# Nanobody substitutions against a cyanobacterial restriction endonuclease domain

The target is a restriction endonuclease domain-containing protein from Cyanobacteriota.

Target sequence: MQLSATEAQQIALEFLLQDWNIPDAISDWFVVISSRLMGQYWYIVEIGIAGLPDRWYIQVYDTGECDPNYTFVSPIKSTEIDTDLGEFPAIIAEVLSSERNSR

Starting nanobody, numbered sequentially along the chain: QVQLQESGGGLVQAGGSLRLSCAASGSVSSISRTDWDRQAPGKQRELVATIFKKGLTLYADSVKGRFTISRDNAKNTVYLQMNSLKPEDTAVYYCNAKQRRRHKPDYEYWGQGTQVTVSS

In silico complex, binder last:
């Protein structure tokens, strides 16, 4: 299959939301920042949350499958859990605290 | 667990149509995508069409414009409408459902396949 950039972005976003079981009501907090076609086979899609520097990088293959071992990057160390997350929905704070702690 | 049962295959003349069905039972609410794959004799299995939980569809280039994947949520059934069939569409068609796991490969469930034969 050949994916468009728009299709790859939609697939990656849905994958991340499902990976964390994000309710539809708060799904709009997650935004696609960019996507990049790697060679001729697959995309890397960059996803973040508006107002925060945290980033997910998700590989989307030409089958529409995503690598479950995506990359998460944040300049913020989560040893002082939630100091920057207090104004965000609880589920968003839980996701970011978990991602910041596990890598 | 998810069980899948394909139906609707058969013999058809070139230019004809068939509709395949994939009825799902068990833990169906957690299915993230359902695929139709096909395998012709002596060839590798190939992905033909996909429908995602939220409705996005993807098609192989060889079938785009001729095949349509769809879903009836009330019946937990995914369909493949195959129009303008060609002899090169002859294959065993398999239904595949994928179930997401956090940070792990999806669980995969397969039907037993249904034969489609397109005569020239």
């Amino acid at each position: 299959m050949q994916l468009s950039a728009t299709e790859a972005q939609q697939i990656a976003l849905e994958f991340l939301l499902q990976d964390w079981n994000i309710p539809d009501a708060i799904s709009d907090w997650f935004v696609v920042i960019s996507s990049r076609l790697m060679g001729q086979y697959w995309y890397i899609v960059e996803i973040g949350i508006a107002g925060l520097p945290d980033r997910w990088y998700i590989q989307v293959y030409d089958t529409g499958e995503c690598d479950p071992n995506y990359t998460f990057v944040s300049p913020i160390k989560s040893t002082e859990i939630d100091t920057d997350l207090g104004e965000f929905p609880a589920i968003i704070a839980e996701v970011l605290s978990s991602e910041r702690n596990s890598r | 667990q998810v069980q899948l049962q394909e139906s609707g295959g058969g013999l058809v003349q070139a230019g004809g149509s068939l509709r395949l069905s994939c009825a799902a039972s068990g833990s169906v609410s957690s299915i993230s995508r359902t695929d139709w794959d096909r395998q012709a004799p002596g060839k590798q299995r190939e992905l033909v069409a996909t429908i995602f939980k939220k409705g996005l569809t993807l098609y192989a280039d060889s079938v785009k414009g001729r095949f349509t994947i769809s879903r009836d949520n009330a019946k937990n059934t995914v369909y493949l409408q195959m129009n303008s069939l060609k002899p090169e569409d002859t294959a065993v068609y398999y239904c595949n459902a994928k179930q997401r796991r956090r940070h792990k490969p999806d669980y995969e469930y397969w039907g037993q396949g249904t034969q489609v034969t397109v005569s020239s």

All structures and binding effects here are computed, not measured, and may be mistaken.

## Round 1: F52M

F52M, in the binder's CDR2, scores below the starting design, which remains the baseline. Phe52 packs against the target's Ile11 and Gly64, and methionine reaches the same residues. Over in CDR3, however, the backbone of binder His103 loses its hydrogen bond to target Asp19. A flexible chain may seat the nanobody less precisely than a rigid ring does.

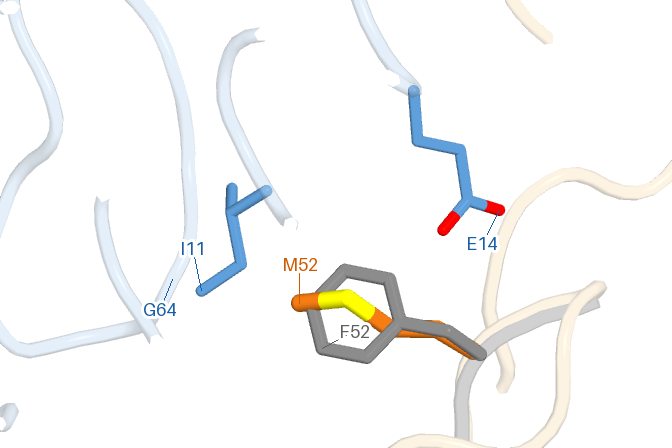
F52M with target Ile11, Glu14 and Gly64, showing the old side chain in gray, the new one in orange and the target's residues in blue. Throughout, dashed lines are the polar contacts of just the one model drawn; the description keeps to bonds found in a majority of the models.

## Round 2: P105T

P105T is expected to hurt and is set aside. This CDR3 position only grazes the target's Pro68 with either side chain, so the contacts do not explain the result. Proline restricts the backbone and may help hold the loop in shape.

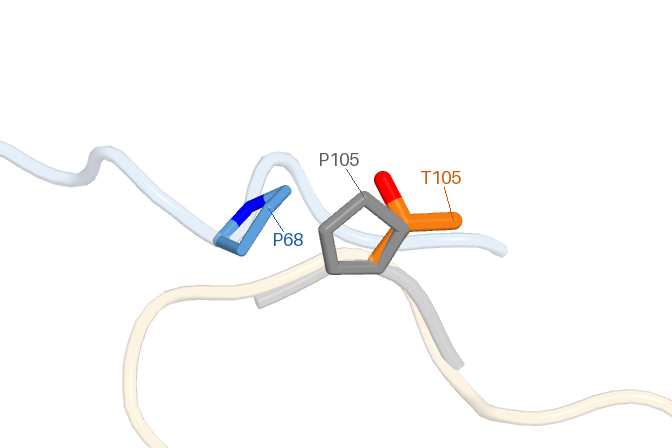
P105T beside target Pro68.

## Round 3: Y59G/K98V

The pair Y59G/K98V scores far below the baseline and is discarded. Binder Tyr59, in CDR2, lightly touches target Met1, and Lys98, in CDR3, lies at the margin of target Glu65. The variant has no reliable predicted pose. Such faint contacts hardly account for that, though glycine could loosen the backbone and valine removes a positive charge near an acidic residue.

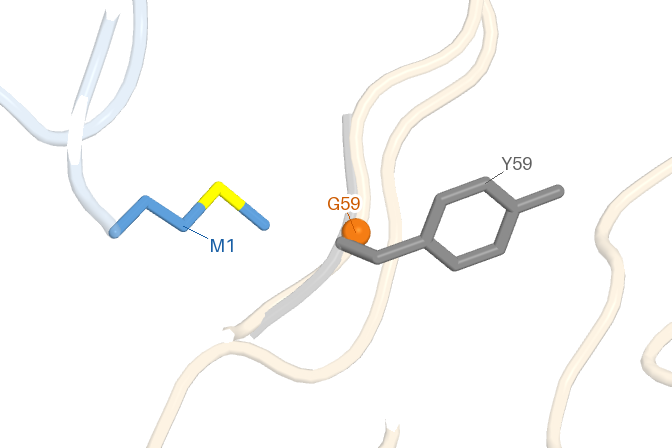
Y59G overlaid on the baseline pose, with target Met1.

## Round 4: S32L/R101P

S32L/R101P is expected to reduce affinity sharply, so the baseline stands. Binder Ser32, in CDR1, brushes the target's Glu14 and Gln18, while Arg101, in CDR3, just reaches Asp19. After the substitutions, the nanobody cannot be placed with confidence. Leucine might crowd a polar part of the helix, or proline might distort CDR3, but the two effects cannot be separated.

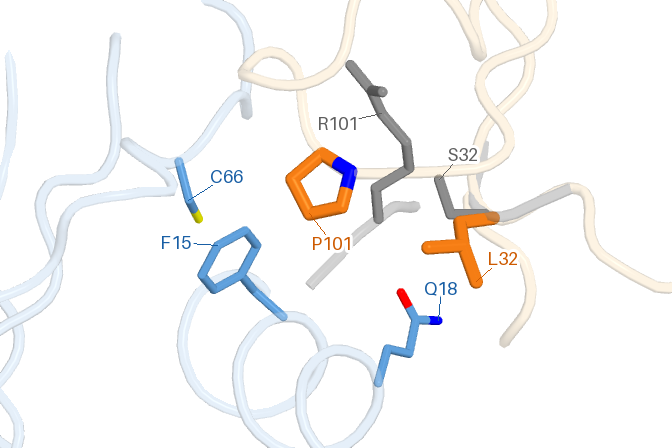
S32L/R101P overlaid on the baseline pose, with target Phe15, Gln18 and Cys66.

## Round 5: L56R/R100K

With L56R/R100K, the design scores well below the baseline, and neither substitution is kept. Binder Leu56, in CDR2, rests on target Ile11. Arg100, in CDR3, lies against the target's Phe15 and Gln18 and forms a salt bridge with Asp19. No dependable pose emerges for the variant. Arginine puts a charge at a hydrophobic contact, and lysine keeps its charge but lacks the flat guanidinium group; either could contribute.

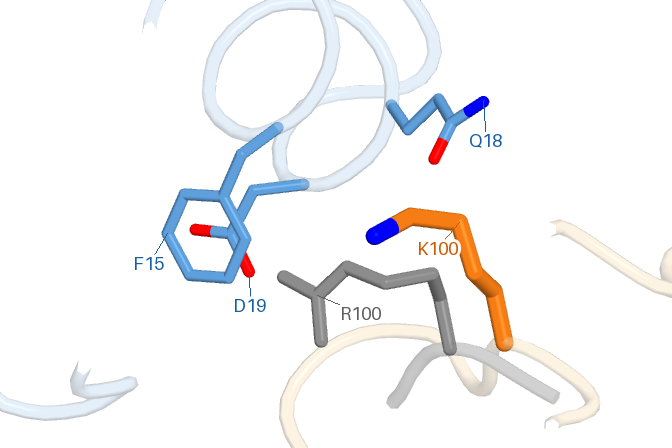
R100K overlaid on the baseline pose, with target Phe15, Gln18 and Asp19.

## Round 6: K54H/L56V

K54H/L56V is expected to hurt considerably and is dropped. In the baseline, CDR2's Lys54 packs against target Glu14, hydrogen-bonds to it through its own backbone, and pairs its charge with target Asp24. The variant's position on the target is uncertain. Histidine is shorter and mostly neutral, making it a poor substitute in a salt bridge, and valine may fall short of target Ile11.

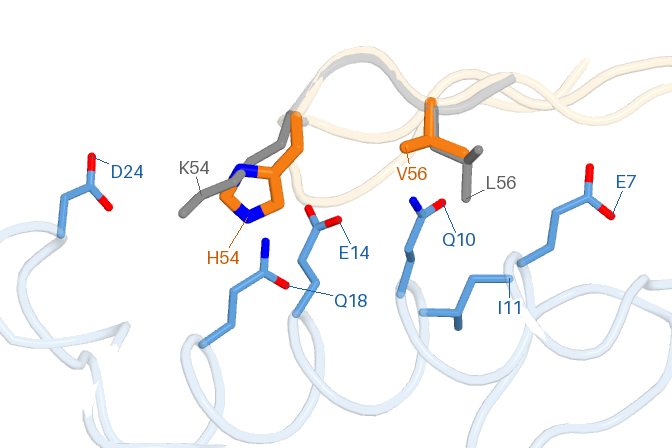
K54H/L56V overlaid on the baseline pose, with target Glu7, Gln10, Ile11, Glu14, Gln18 and Asp24.

## Round 7: Y59W

On its own, Y59W scores below the baseline and is not retained. Tryptophan, like tyrosine, makes only glancing contact with the target's Met1. The larger ring adds no packing against the target, and the contacts offer no clear reason for the decline.

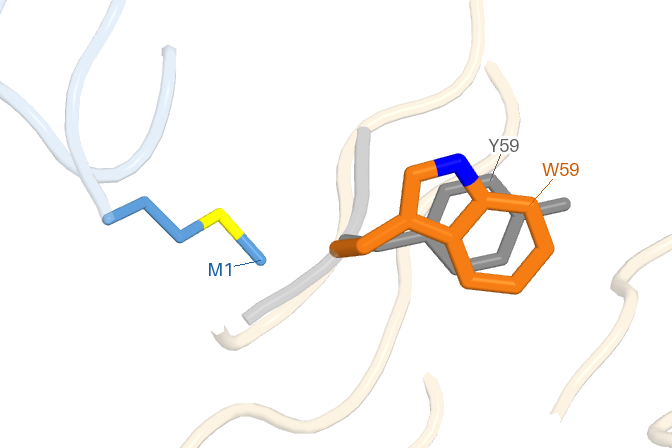
Y59W beside target Met1.

## Round 8: Q99V/R100N

Q99V/R100N is expected to enhance affinity and becomes the baseline. Binder position 99 has no consistent target contact as glutamine or valine. At position 100, asparagine gives up arginine's packing on target Phe15 and its salt bridge with Asp19, but stays against Gln18 and hydrogen-bonds to the Asp19 backbone. Binder Arg102 also gains a hydrogen bond to that backbone.

A compact polar side chain may let CDR3 fit this helix better. Valine could also be shaping the loop, so the gain belongs to the pair.

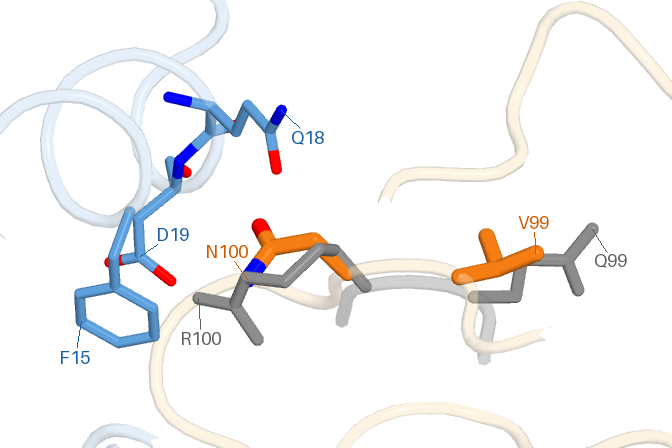
Q99V/R100N with target Phe15, Gln18 and Asp19.

## Round 9: L56I/R102L

L56I/R102L scores far below the new baseline and goes no further. Binder Arg102 packs against the target's Asp19 and Trp20 in addition to bonding with the Asp19 backbone, which a leucine side chain cannot do. Isoleucine at 56 stays hydrophobic but branches closer to the backbone, possibly altering the fit against target Ile11. With no trustworthy pose for the variant, the cause remains open.

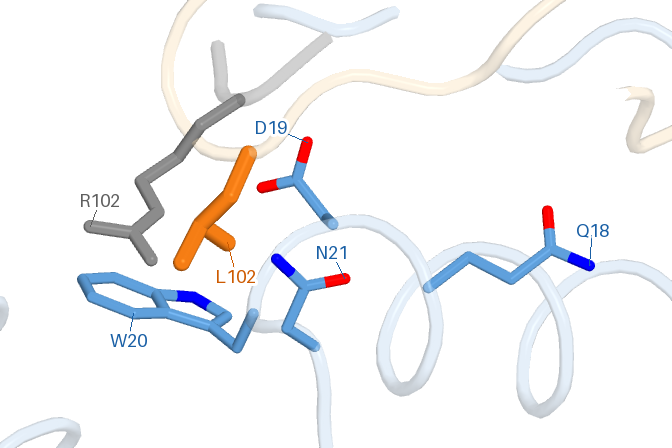
R102L overlaid on the baseline pose, with target Gln18, Asp19, Trp20 and Asn21.

## Round 10: L56F

The single substitution L56F is expected to reduce affinity greatly, and leucine stays. Where Leu56 sits against target Ile11, phenylalanine leaves the complex without a convincing pose. Hydrophobicity alone is evidently not enough, and the site probably needs a particular size and shape. That fits the earlier arginine, valine and isoleucine variants, although each of them carries a second substitution.

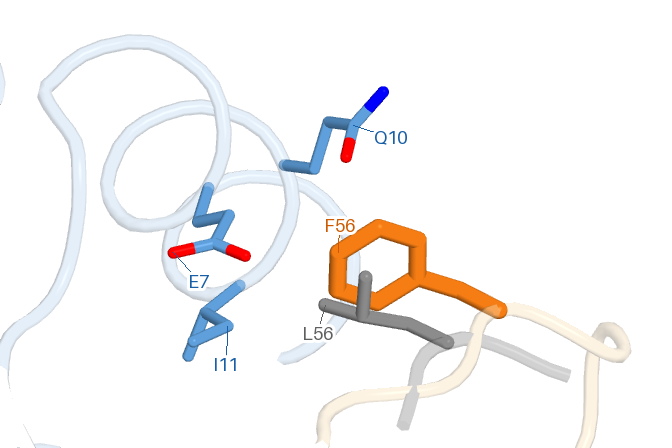
L56F with target Glu7, Gln10 and Ile11.

## Round 11: N100G/R102H

Together, N100G/R102H are expected to hurt badly, leaving the baseline unchanged. Binder Asn100 and Arg102 each hydrogen-bond to the backbone of target Asp19, while packing on Gln18 and on Asp19 and Trp20, respectively. The variant yields no credible placement. Glycine removes one side chain and histidine shortens the other, which plausibly weakens CDR3's hold on the helix.

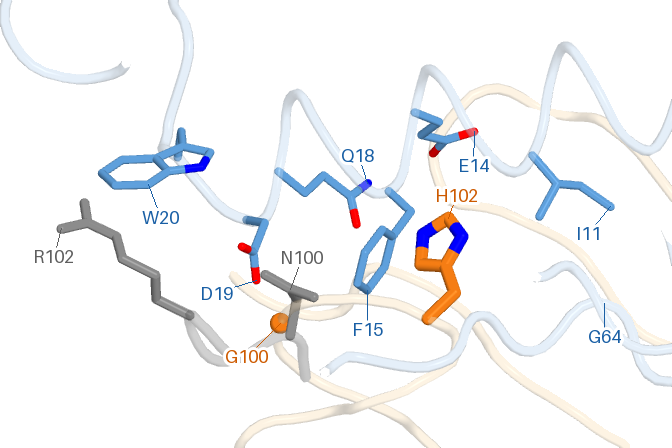
N100G/R102H overlaid on the baseline pose, with target Ile11, Glu14, Phe15, Gln18, Asp19, Trp20 and Gly64.

## Round 12: N100H

N100H scores above the baseline and is carried forward. Histidine keeps asparagine's contact with target Gln18 and its hydrogen bond to the Asp19 backbone. It adds packing on Phe15 and Asp19, along with a hydrogen bond to the Asp19 side chain. Binder Arg102 loses its bond to the Asp19 backbone, apparently an affordable cost.

This gain can be assigned to one substitution. The imidazole ring seems to suit a site that offers an aromatic surface right next to hydrogen-bond acceptors.

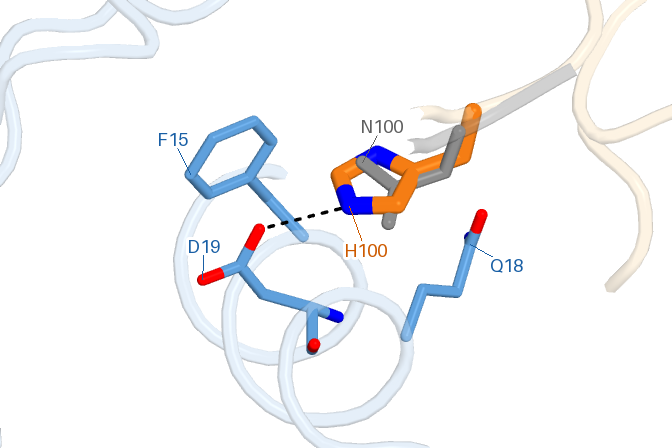
N100H with target Phe15, Gln18 and Asp19.

## Round 13: T50Y/F52W

T50Y/F52W, both in CDR2, scores far below the baseline and is rejected. Binder Thr50 scarcely reaches target Met1, whereas Tyr50 packs on Gly64 and hydrogen-bonds to its backbone. Trp52 leaves phenylalanine's place against target Ile11 and Gly64 and lies on Glu14, Phe15 and Gln18.

Other contacts disappear: binder Arg33's hydrogen bond to the target Thr63 backbone, Leu47's packing on Thr63, and the bond from Lys54's backbone to Glu14. The added bulk appears to make new contacts by displacing established ones.

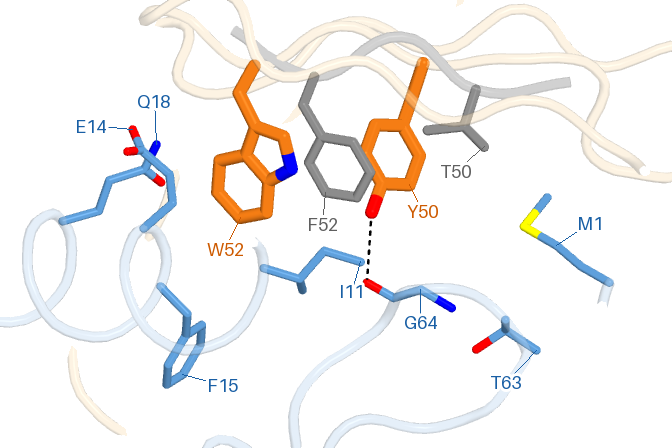
T50Y/F52W with target Met1, Ile11, Glu14, Phe15, Gln18, Thr63 and Gly64.

## Round 14: L58W/P105I

A large reduction in affinity is expected from L58W/P105I, which is not adopted. Binder Leu58, in CDR2, nestles against the target's Met1, Leu3 and Glu7, while Pro105 skims Pro68. The variant does not settle into a reliable pose. Tryptophan may be too large for leucine's space, but replacing Pro105 is already unfavorable in round 2, so both substitutions are suspect.

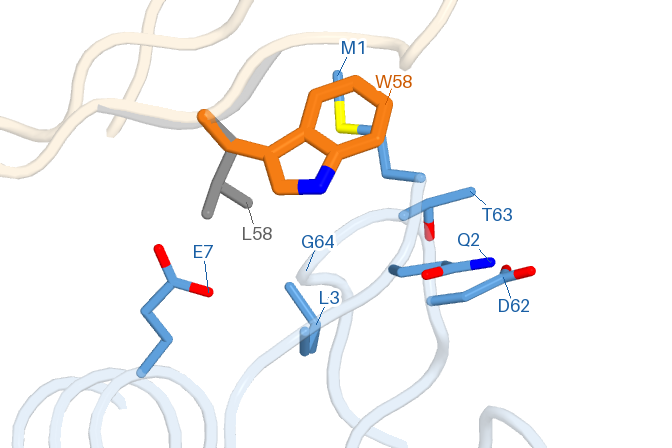
L58W overlaid on the baseline pose, with target Met1, Gln2, Leu3, Glu7, Asp62, Thr63 and Gly64.

## Round 15: H100R/Y107D

H100R/Y107D is expected to hurt, and the baseline holds. Arginine at binder position 100 retains only the packing on target Phe15, losing histidine's contacts with Gln18 and Asp19. Its original salt bridge does not return, although binder Arg102 gains one with target Glu99. Position 107, also in CDR3, has no persistent target contact before or after. The result agrees with a preference for histidine at 100, though Asp107 could be affecting the loop.

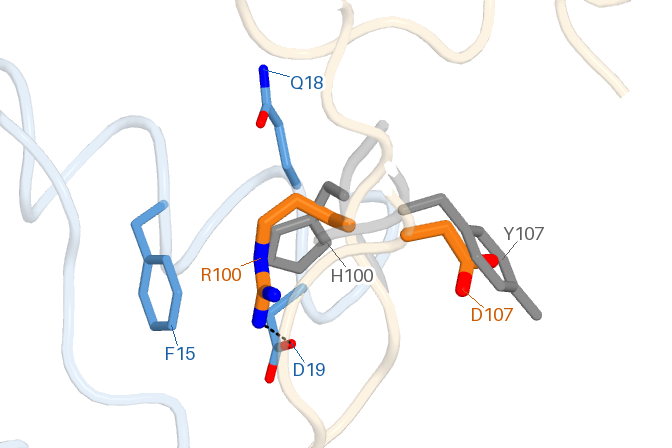
H100R/Y107D with target Phe15, Gln18 and Asp19.

## Round 16: Y59L/H103R

Y59L/H103R is expected to help, and both substitutions enter the baseline. Leu59, like tyrosine, only brushes target Met1. Binder His103 packs on target Tyr70 and hydrogen-bonds to it. Arginine preserves the packing, bonds to the Tyr70 backbone instead, and forms a salt bridge with target Glu99, while its own backbone hydrogen-bonds to Asp19.

A long, positive side chain seems well matched to a tyrosine with a glutamate beyond it. The contacts point to Arg103, but neither substitution is tested alone.

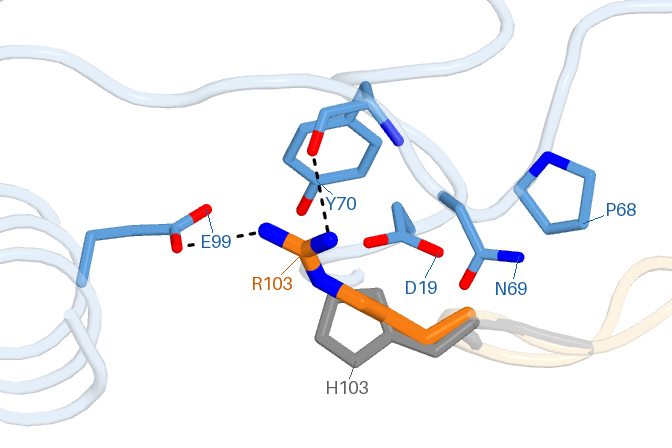
H103R with target Asp19, Pro68, Asn69, Tyr70 and Glu99.

## Round 17: L59N

L59N scores about level with the baseline, so leucine is kept. Both side chains make only marginal contact with target Met1. Swapping a hydrophobic residue for a polar one of similar size matters little, suggesting that binder position 59 contributes little directly to the interface.

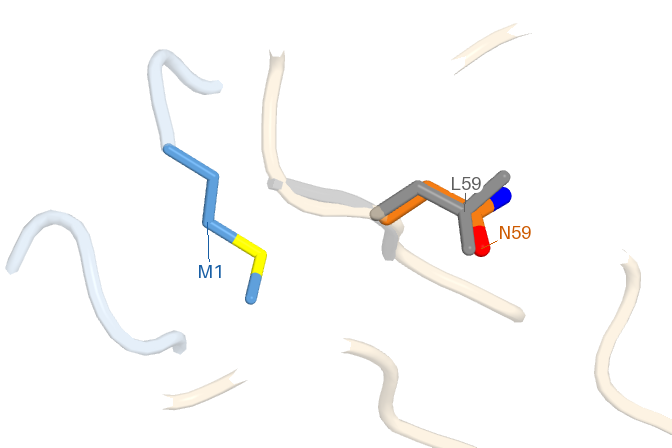
L59N beside target Met1.

## The resulting design

The best design comes from round 16 and carries Y59L/Q99V/R100H/H103R relative to the start. It scores far above the starting nanobody, and its interface is predicted with confidence.

Final sequence: QVQLQESGGGLVQAGGSLRLSCAASGSVSSISRTDWDRQAPGKQRELVATIFKKGLTLLADSVKGRFTISRDNAKNTVYLQMNSLKPEDTAVYYCNAKVHRRRKPDYEYWGQGTQVTVSS

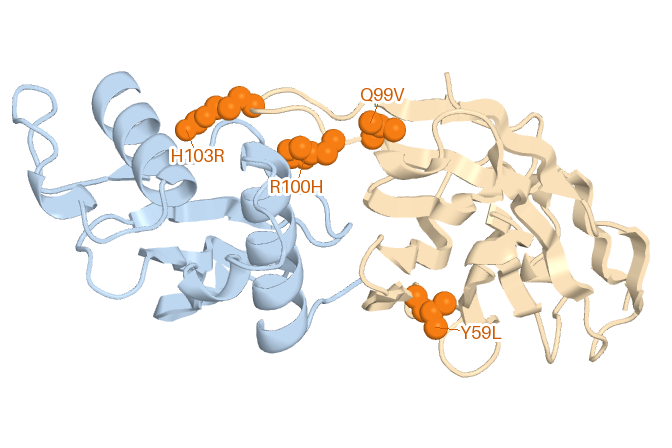
The whole final complex, with the target in pale blue, the binder in pale orange and the side chains that differ from the start as orange spheres.

## What this target wants from a binder

The predictions favor a CDR3 that combines packing with polar contacts around the target's Asp19. Histidine is the best residue tried at binder position 100, lying on Phe15 and Gln18 while hydrogen-bonding to Asp19. Long, positive side chains suit positions 102 and 103. In the final model, Arg102 packs on target Asp19 and Trp20, forms a salt bridge with Asp19 and hydrogen-bonds to Tyr70, while Arg103 links Tyr70 and Glu99.

In CDR2, the predictions favor the original residues: Phe52 against target Ile11 and Gly64, Leu56 against Ile11, Leu58 against Met1, Leu3 and Glu7, and a positive Lys54 reaching Asp24. Binder Arg33 bonds to the backbone of target Thr63 and Gly64, and framework Leu47 packs on Met1 and Thr63. Neither is varied, and nor is binder Glu108, which remains close to the like-charged target Glu65.

The predictions disfavor extra bulk in CDR2, most clearly phenylalanine at 56, and also in the paired substitutions at 50, 52 and 58. They also weigh against methionine at 52 and against replacing Pro105. Position 59 accepts leucine or asparagine, but tryptophan there is expected to hurt.